# A nanobody against a helical Cx9C protein

A lone tryptophan sits at the helical binding site of this target, the IMS import disulfide relay-system CHCH-CHCH-like Cx9C domain-containing protein of Smittium culicis. The sequence used may be a single domain of it, and the binder is a 125-residue nanobody. All structures and binding effects described here are computed, and none has been measured.

Target: MESILDEVSLNCANQIQDFYQCVETNQTDWKLKCSDLETALSKCSEKYSKKLLLARSKCQTFVNNYETCIKSNQSEPQVCINQLKDLYNCTNDALESDSKKQ

Starting nanobody: QVQLVESGGGLVQAGGSLRLSCAASGRTFSLNVMGWFRQAPGKEREFVAAISRSGGSAYYADSVKGRFTISRDNAKNTVYLQMNSLKPEDTAVYYCAAIPALVVLNPGLYSSGYWGQGTQVTVSS

A model of the two together, with the target as the first chain:
């Protein structure tokens, strides 16, 4: 059984990639320019929205750590690999634990 | 800097086969769902296939289902696309991508994704 994060990624791959490309291209004003794509992604991932919100809440420290590291190392995001690994691990644990009801 | 380098493209006759490879230079490869996308001249980019982090599950566009197989080797940081029974409509630039699944948690996490420069596949009739 694949993790929920894998399942969302597989089923919403096109929406995720479209949104990512838009944000990457419009970094300073993506909220205005990519809103339709953000909506499409939200609709694709709708059945997981409660679990995703909970995972974000449980893993907020790791989200902050990764974002801070990326902001400080934009030219070399590979420096942030440990922060990325920790974030993925927290997210997968949060989604799997909630799914199983512990 | 993470780079994805596609290879294996080329010119092939209809009905033929090609195997695309995508090599990652970073150590985040095994953390990502990987995918293949393609863009034909004058068309928008379209999804081709995606594979789970473990390689245990794959998802295909209807237009390639049964003809294409995505696979990955996490020890070699490589993802593959085996393309069989090629048709002229498969002609496109094929892109490998690390799908930034974490953007579903927070849009600012888009930096967890990346993609390559593409490799040309041309299928002659």
């Amino acid at each position: 059984m694949e993790s929920i994060l894998d399942e969302v990624s597989l089923n919403c791959a096109n929406q995720i990639q479209d949104f990512y490309q838009c944000v990457e291209t419009n970094q300073t004003d993506w909220k205005l320019k990519c809103s339709d794509l953000e909506t499409a992604l939200s609709k694709c991932s709708e059945k997981y929205s409660k679990k995703l919100l909970l995972a974000r809440s449980k893993c907020q420290t790791f989200v902050n750590n990764y974002e801070t590291c990326i902001k400080s190392n934009q030219s070399e995001p590979q420096v942030c690999i440990n922060q990325l690994k920790d974030l993925y691990n927290c997210t997968n644990d949060a989604l799997e634990s909630d799914s199983k009801k512990q | 800097q993470v780079q994805l380098v596609e290879s294996g493209g080329g010119l092939v006759q209809a009905g033929g086969s090609l195997r695309l490879s995508c090599a990652a230079s970073g150590r985040t490869f095994s953390l990502n769902v990987m995918g293949w996308f393609r863009q034909a001249p004058g068309k928008e980019r379209e999804f081709v296939a995606a594979i789970s982090r473990s390689g245990g599950s794959a998802y295909y566009a209807d237009s390639v289902k049964g003809r294409f197989t995505i696979s990955r080797d996490n020890a070699k940081n490589t993802v593959y696309l085996q393309m069989n029974s090629l048709k002229p409509e498969d002609t496109a630039v094929y892109y490998c991508a690390a799908i930034p699944a974490l953007v579903v948690l927070n849009p600012g996490l888009y930096s967890s994704g990346y993609w390559g420069q593409g490799t040309q596949v041309t299928v002659s009739s």

Residues are numbered sequentially along each chain, without an antibody numbering scheme. At the start, the nanobody's CDR1 rests on target I81, L84, K85 and Y88, and CDR2 meets the acidic N-terminal stretch. CDR3 reaches across several helices, its P107 touching the tryptophan, W30. Each step makes changes in the incumbent, the best nanobody so far, and is judged against it.

## Step 1: S54→H + Y110→V

Introduced into the binder, S54→H + Y110→V gives a predicted affinity that is severely compromised. In the incumbent, S54 of CDR2 hydrogen-bonds to target E2, while Y110 of CDR3 only grazes target Y20 and E24. The variant cannot be placed reliably on the target, so its contacts are unknown. Histidine may be too bulky to reproduce the serine's bond, or valine may reshape CDR3; the pair does not distinguish these explanations.

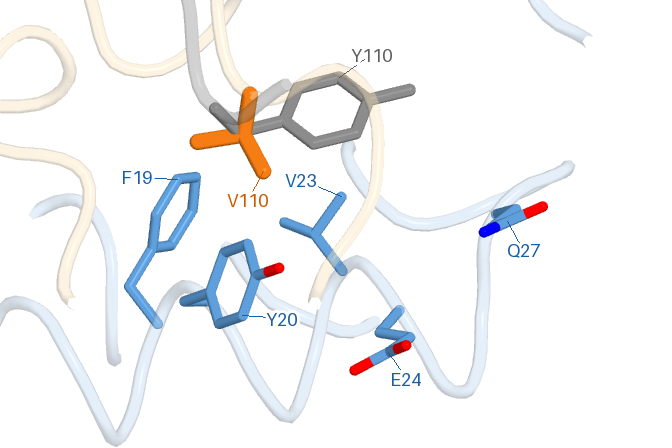
Y110→V near target Y20, V23 and E24, with the old side chain gray, the new one orange and target residues blue. Here and below, any dashes link polar atoms that lie close in one sampled model; the text follows the consensus of the predictions, so the two can differ.

## Step 2: A101→H + V103→D

Carrying A101→H + V103→D, the modelled complex appears far less stable than the incumbent's. Both CDR3 positions begin against nonpolar side chains, A101 on target L5 and V103 on target F19. No dependable binding geometry emerges for the variant. Histidine could crowd a space suited to a methyl group, and aspartate would pay heavily to shed water beside an aromatic ring.

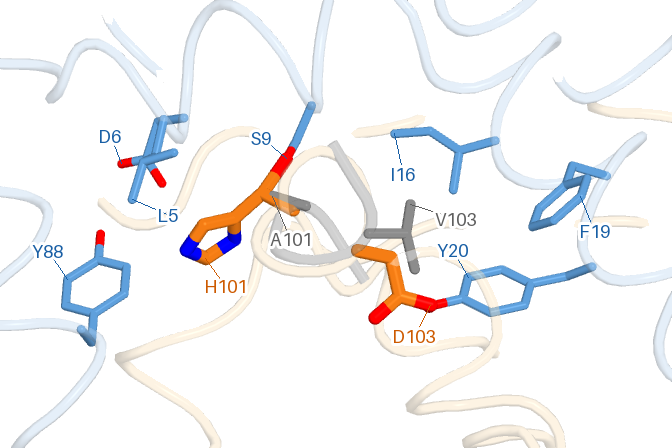
A101→H + V103→D among target L5, I16, F19 and Y20.

## Step 3: I99→M

The binder bearing I99→M is predicted to engage the target much less tightly than the incumbent does. I99, in CDR3, lies against target A13 and I16, and the methionine variant finds no convincing fit. Since both side chains are hydrophobic, the likely issue is shape: isoleucine is compact and branches near the backbone, whereas methionine is long and flexible.

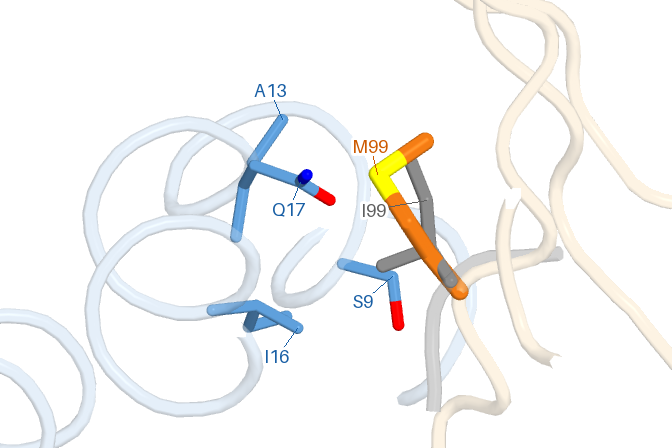
I99→M beside target S9, A13, I16 and Q17.

## Step 4: G26→S

By the model's reckoning, the G26→S variant is about as good a binder as the incumbent. Neither residue at this CDR1 position keeps steady contact with the target, which probably explains the tolerance. Elsewhere, binder V33 picks up target L10 and binder W115 hydrogen-bonds to target Q17, without evident benefit. The starting design remains the incumbent.

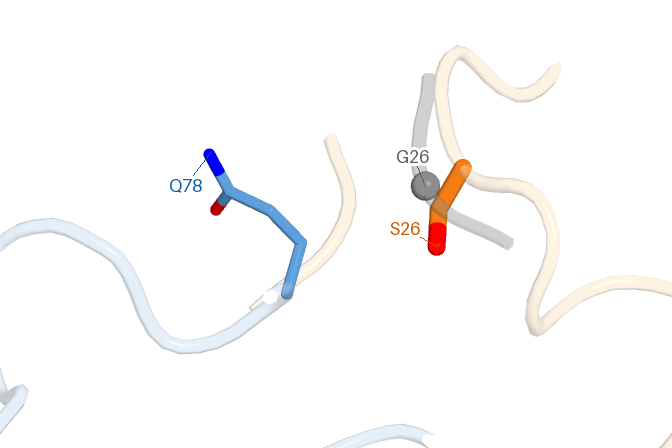
G26→S with target Q78.

## Step 5: L109→E

With L109→E, the predicted affinity falls steeply. The CDR3 leucine covers target V63, Y66 and E67, while the variant's position on the target is uncertain. Glutamate would remove a hydrophobic cover and bring a negative charge close to target E67, and both effects plausibly contribute.

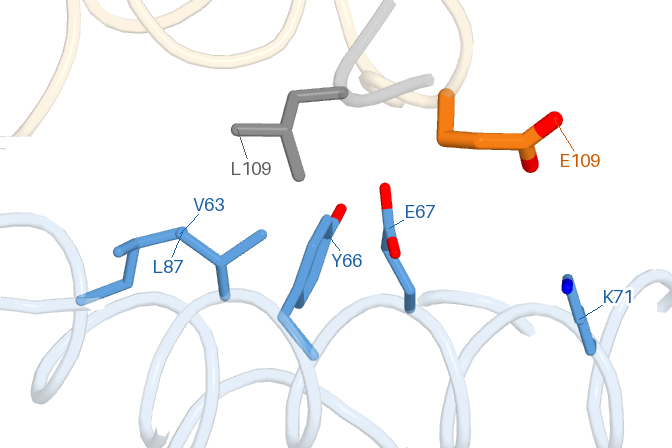
L109→E laid onto the earlier design's pose, near target V63, Y66 and E67.

## Step 6: R53→L

Introduced into CDR2, R53→L greatly compromises the computed affinity. The arginine packs against target D6, forms a salt bridge with it, and hydrogen-bonds to target S3 and N92. The leucine variant yields no trustworthy complex. Its side chain offers neither charge nor hydrogen-bond donors, so the loss of this polar network is the likely cause.

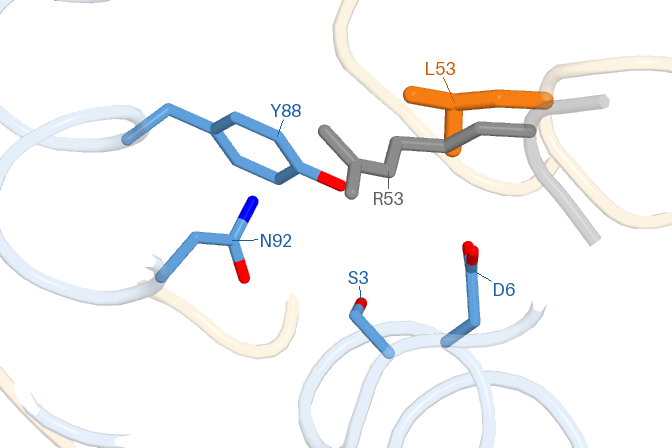
R53→L beside target S3, D6 and N92.

## Step 7: L31→I + L102→A

Carrying L31→I + L102→A, the modelled complex appears about as stable as the incumbent's. In CDR1, I31 keeps the leucine's contacts with target L84 and K85 but exchanges Y88 for I81. In CDR3, L102 rests on target L87 and Y88, which the smaller alanine merely brushes.

Neighbors adjust: binder V104 reaches target V8, and binder L105 moves from target R56 and T91 to L5 and L87. This repacking may offset the lost bulk. Neither change is kept.

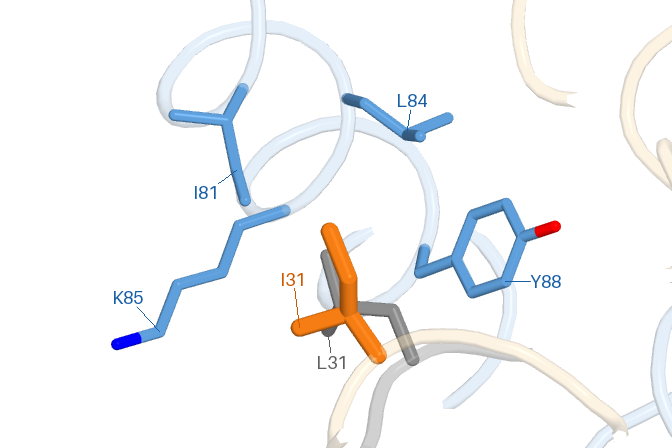
L31→I against target I81, L84, K85 and Y88.

## Step 8: T28→K + I99→F

The binder bearing T28→K + I99→F is expected to hold the target far less tightly than the incumbent does. T28 of CDR1 sits on target I81 and L84, and I99 on target A13 and I16; the variant's contacts cannot be assigned. Lysine brings charge to a nonpolar patch, and phenylalanine puts a broad ring where methionine already fared badly. Either could be responsible.

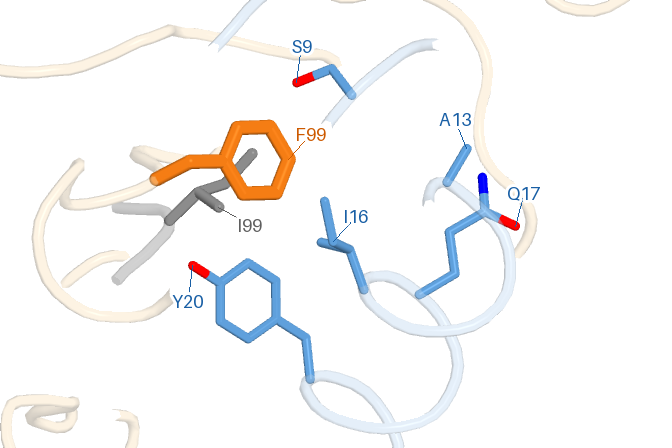
I99→F near target A13, I16, Q17 and Y20.

## Step 9: T28→Y + V33→N

By the model's reckoning, the T28→Y + V33→N variant is a much weaker binder than the incumbent. These CDR1 changes replace small branched residues, T28 on target I81 and L84 and V33 on target D6 and S9, and leave no reliable pose. Tyrosine may be too large, or asparagine may fail to find polar partners that repay its burial. Position 28 is never changed alone, so its role stays uncertain.

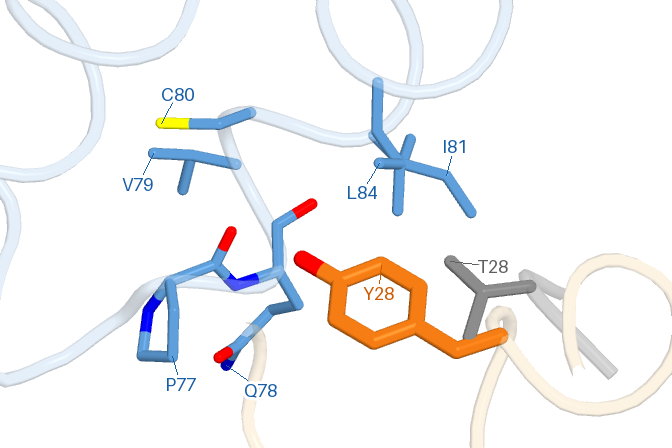
T28→Y near target P77, Q78, I81 and L84.

## Step 10: V104→L + S112→L

With V104→L + S112→L, the predicted affinity rises. V104 touches target I16 and L41; the longer leucine keeps both, reaches V8 and L52, and makes a backbone hydrogen bond to target R56. S112, also in CDR3, has no steady partner, whereas L112 meets target P77. Binder Y110 also settles on target I70, and binder V33 on target L10.

Fuller burial of nonpolar surface is a reasonable explanation, though the credit cannot be divided between the leucines. This variant becomes the incumbent.

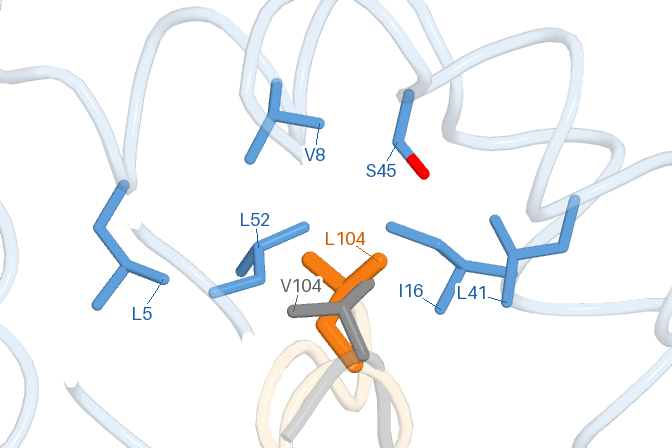
V104→L among target V8, I16, L41 and L52.

## Step 11: G56→D + N106→T

Introduced together, G56→D + N106→T give a predicted affinity that is badly compromised. Binder G56, in CDR2, only skims target E2, and N106, in CDR3, lies lightly against target V63 and E67. Such faint contacts do little to explain why the variant lacks a credible pose. Aspartate might repel target E2, or either change might disturb its loop's backbone.

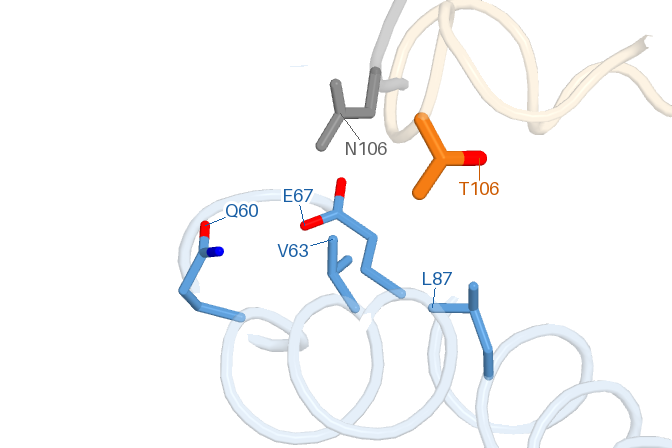
N106→T near target Q60, V63 and E67.

## Step 12: Y114→Q

Carrying Y114→Q, the modelled complex appears more stable than the incumbent's. The CDR3 tyrosine has no lasting target contact, while Q114 gains a backbone hydrogen bond to target Y20. A hydrogen bond to target Y88 passes from binder N32 to a backbone bond involving binder L31. Packing shifts too: binder T28 gains target L84 and F37 gains A13, while binder V33 loses target L10 and L104 loses I16.

The benefit may be indirect, with removal of the ring letting the loops settle differently. The change is carried forward.

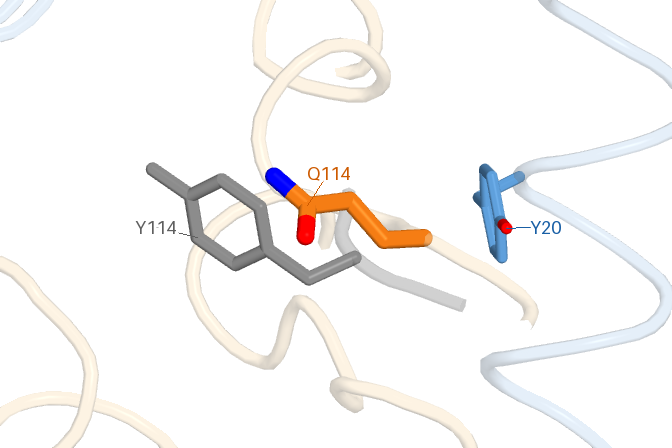
Y114→Q beside target Y20.

## Step 13: I99→Q + L112→M

The binder bearing I99→Q + L112→M is predicted to engage the target much less tightly than the incumbent does. By now I99 contacts target A13, I16 and Q17, and L112 lies on target Y66 and L84. The variant has no well-defined placement. A polar, flexible glutamine at position 99 is suspect in light of step 3, but methionine at 112 may share the blame.

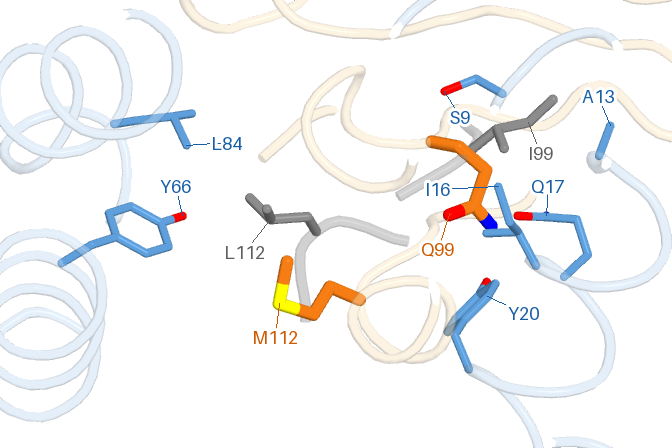
I99→Q + L112→M laid onto the earlier design's pose, near target A13, I16, Y66 and L84.

## Step 14: R27→P + A50→G

By the model's reckoning, the R27→P + A50→G variant is a far weaker binder than the incumbent. In CDR1, R27 barely reaches target I81, whereas P27 packs against target Q78. In CDR2, A50 rests on target L10, a contact that glycine nearly loses. Nearby contacts are both gained and lost, with binder T28, for example, leaving target L84.

These modest shifts do not account for so large a drop. Backbone effects may matter, since proline restricts a loop and glycine loosens it.

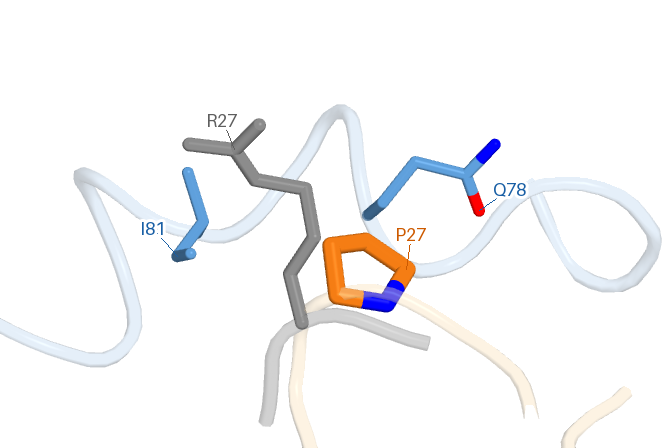
R27→P near target Q78 and I81.

## Step 15: S111→E + G113→E

With S111→E + G113→E, the computed affinity rises. In CDR3, S111 has no steady contact, but E111 packs against target Y20 and Y88, making a backbone hydrogen bond to the first and a hydrogen bond to the second. G113 only brushes target Y20, and E113 has no consistent partner. Binder N32 regains its bond to target Y88 as L31 gives up its own, and binder L104 loses its bond to target R56.

Glutamate plausibly suits tyrosines because its methylenes can lie against a ring while its carboxylate accepts a bond from a hydroxyl. The contacts point to E111, although it is not tested alone. Both changes enter the incumbent.

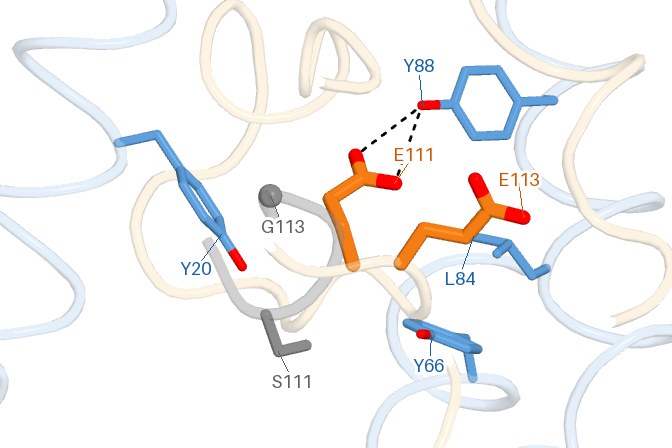
S111→E + G113→E with target Y20, Y66, L84 and Y88.

## Step 16: R53→K

Introduced into the binder, R53→K gives a predicted affinity that is essentially conserved. Lysine keeps the arginine's packing, salt bridge and backbone hydrogen bond with target D6 but drops the bonds to target S3 and N92, while binder Y59 gains target N11. Read alongside step 6, this suggests that the positive charge beside D6 matters more than those outlying bonds. The incumbent retains arginine.

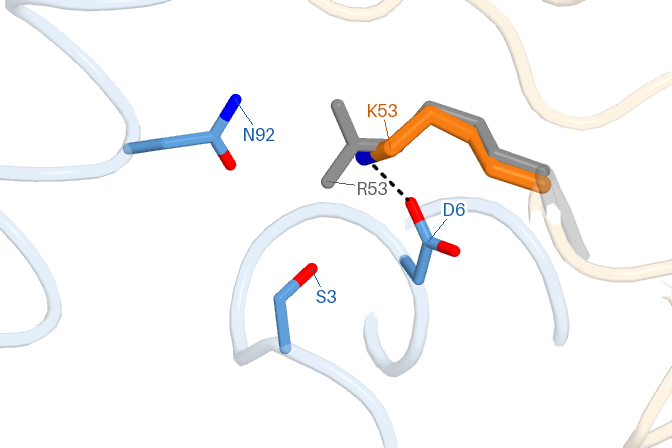
R53→K beside target S3, D6 and N92.

## Step 17: G56→R + I99→R

Carrying G56→R + I99→R, the modelled complex appears much less stable than the incumbent's. Binder G56 just touches target E2, and I99 fits against target S9, A13 and I16; no reliable arrangement is found for the variant. A long, charged side chain probably suits the surface at position 99 poorly. Position 56 may also need glycine, since variants with either charge there fare badly, though always alongside another change.

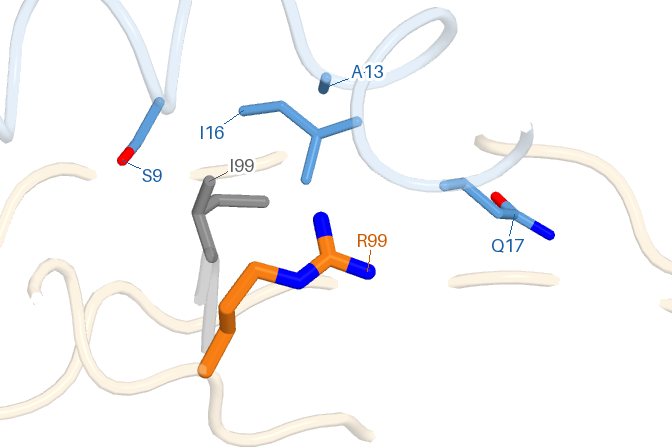
I99→R near target S9, A13, I16 and Q17.

## The final design

The best design is that of step 15, predicted to bind far better than the start. It carries V104→L + S111→E + S112→L + G113→E + Y114→Q, all in CDR3, and its interface is modelled with confidence.

Final nanobody: QVQLVESGGGLVQAGGSLRLSCAASGRTFSLNVMGWFRQAPGKEREFVAAISRSGGSAYYADSVKGRFTISRDNAKNTVYLQMNSLKPEDTAVYYCAAIPALVLLNPGLYELEQWGQGTQVTVSS

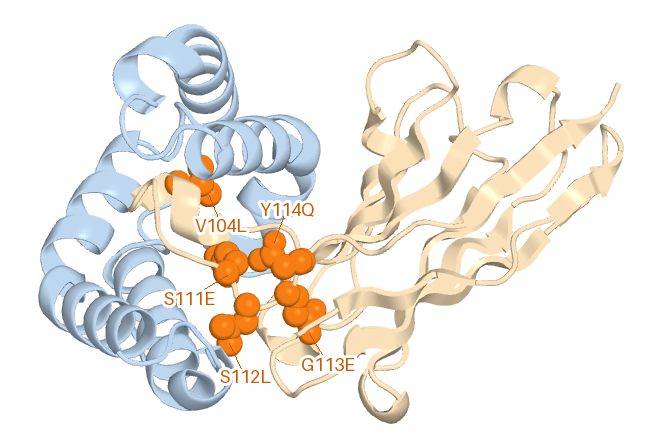
The whole final complex, with the target pale blue, the binder pale orange and the side chains that differ from the start as orange spheres.

## What this target wants from a binder

The predictions favor a largely hydrophobic CDR3 supported by a charged contact from CDR2. The clearest preferences, each resting on a single change, are for isoleucine at binder position 99 against target A13 and I16, leucine at 109 over target V63, Y66 and E67, and arginine or lysine at 53 beside target D6.

Paired changes support small nonpolar residues at binder positions 101 and 103, leucine at 104 among target V8, I16, L41 and L52, and leucine at 112 on target P77, I81 and L84. They also favor glutamate at 111, against target Y20 and Y88. Glutamine is preferred to tyrosine at 114, although it keeps no steady contact in the final model. Binder position 26 tolerates serine, and 31 and 102 tolerate modest nonpolar exchanges made together.

The predictions argue against reshaping position 99, placing an acid at 109, or removing the positive charge at 53. More tentatively, they discourage bulk at 28 and 54, polar residues at 33, 101 and 103, and proline or glycine exchanges at 27, 50 and 56. The predicted gains come from preserving the established contacts while changing CDR3 positions that reach the target incompletely or not at all.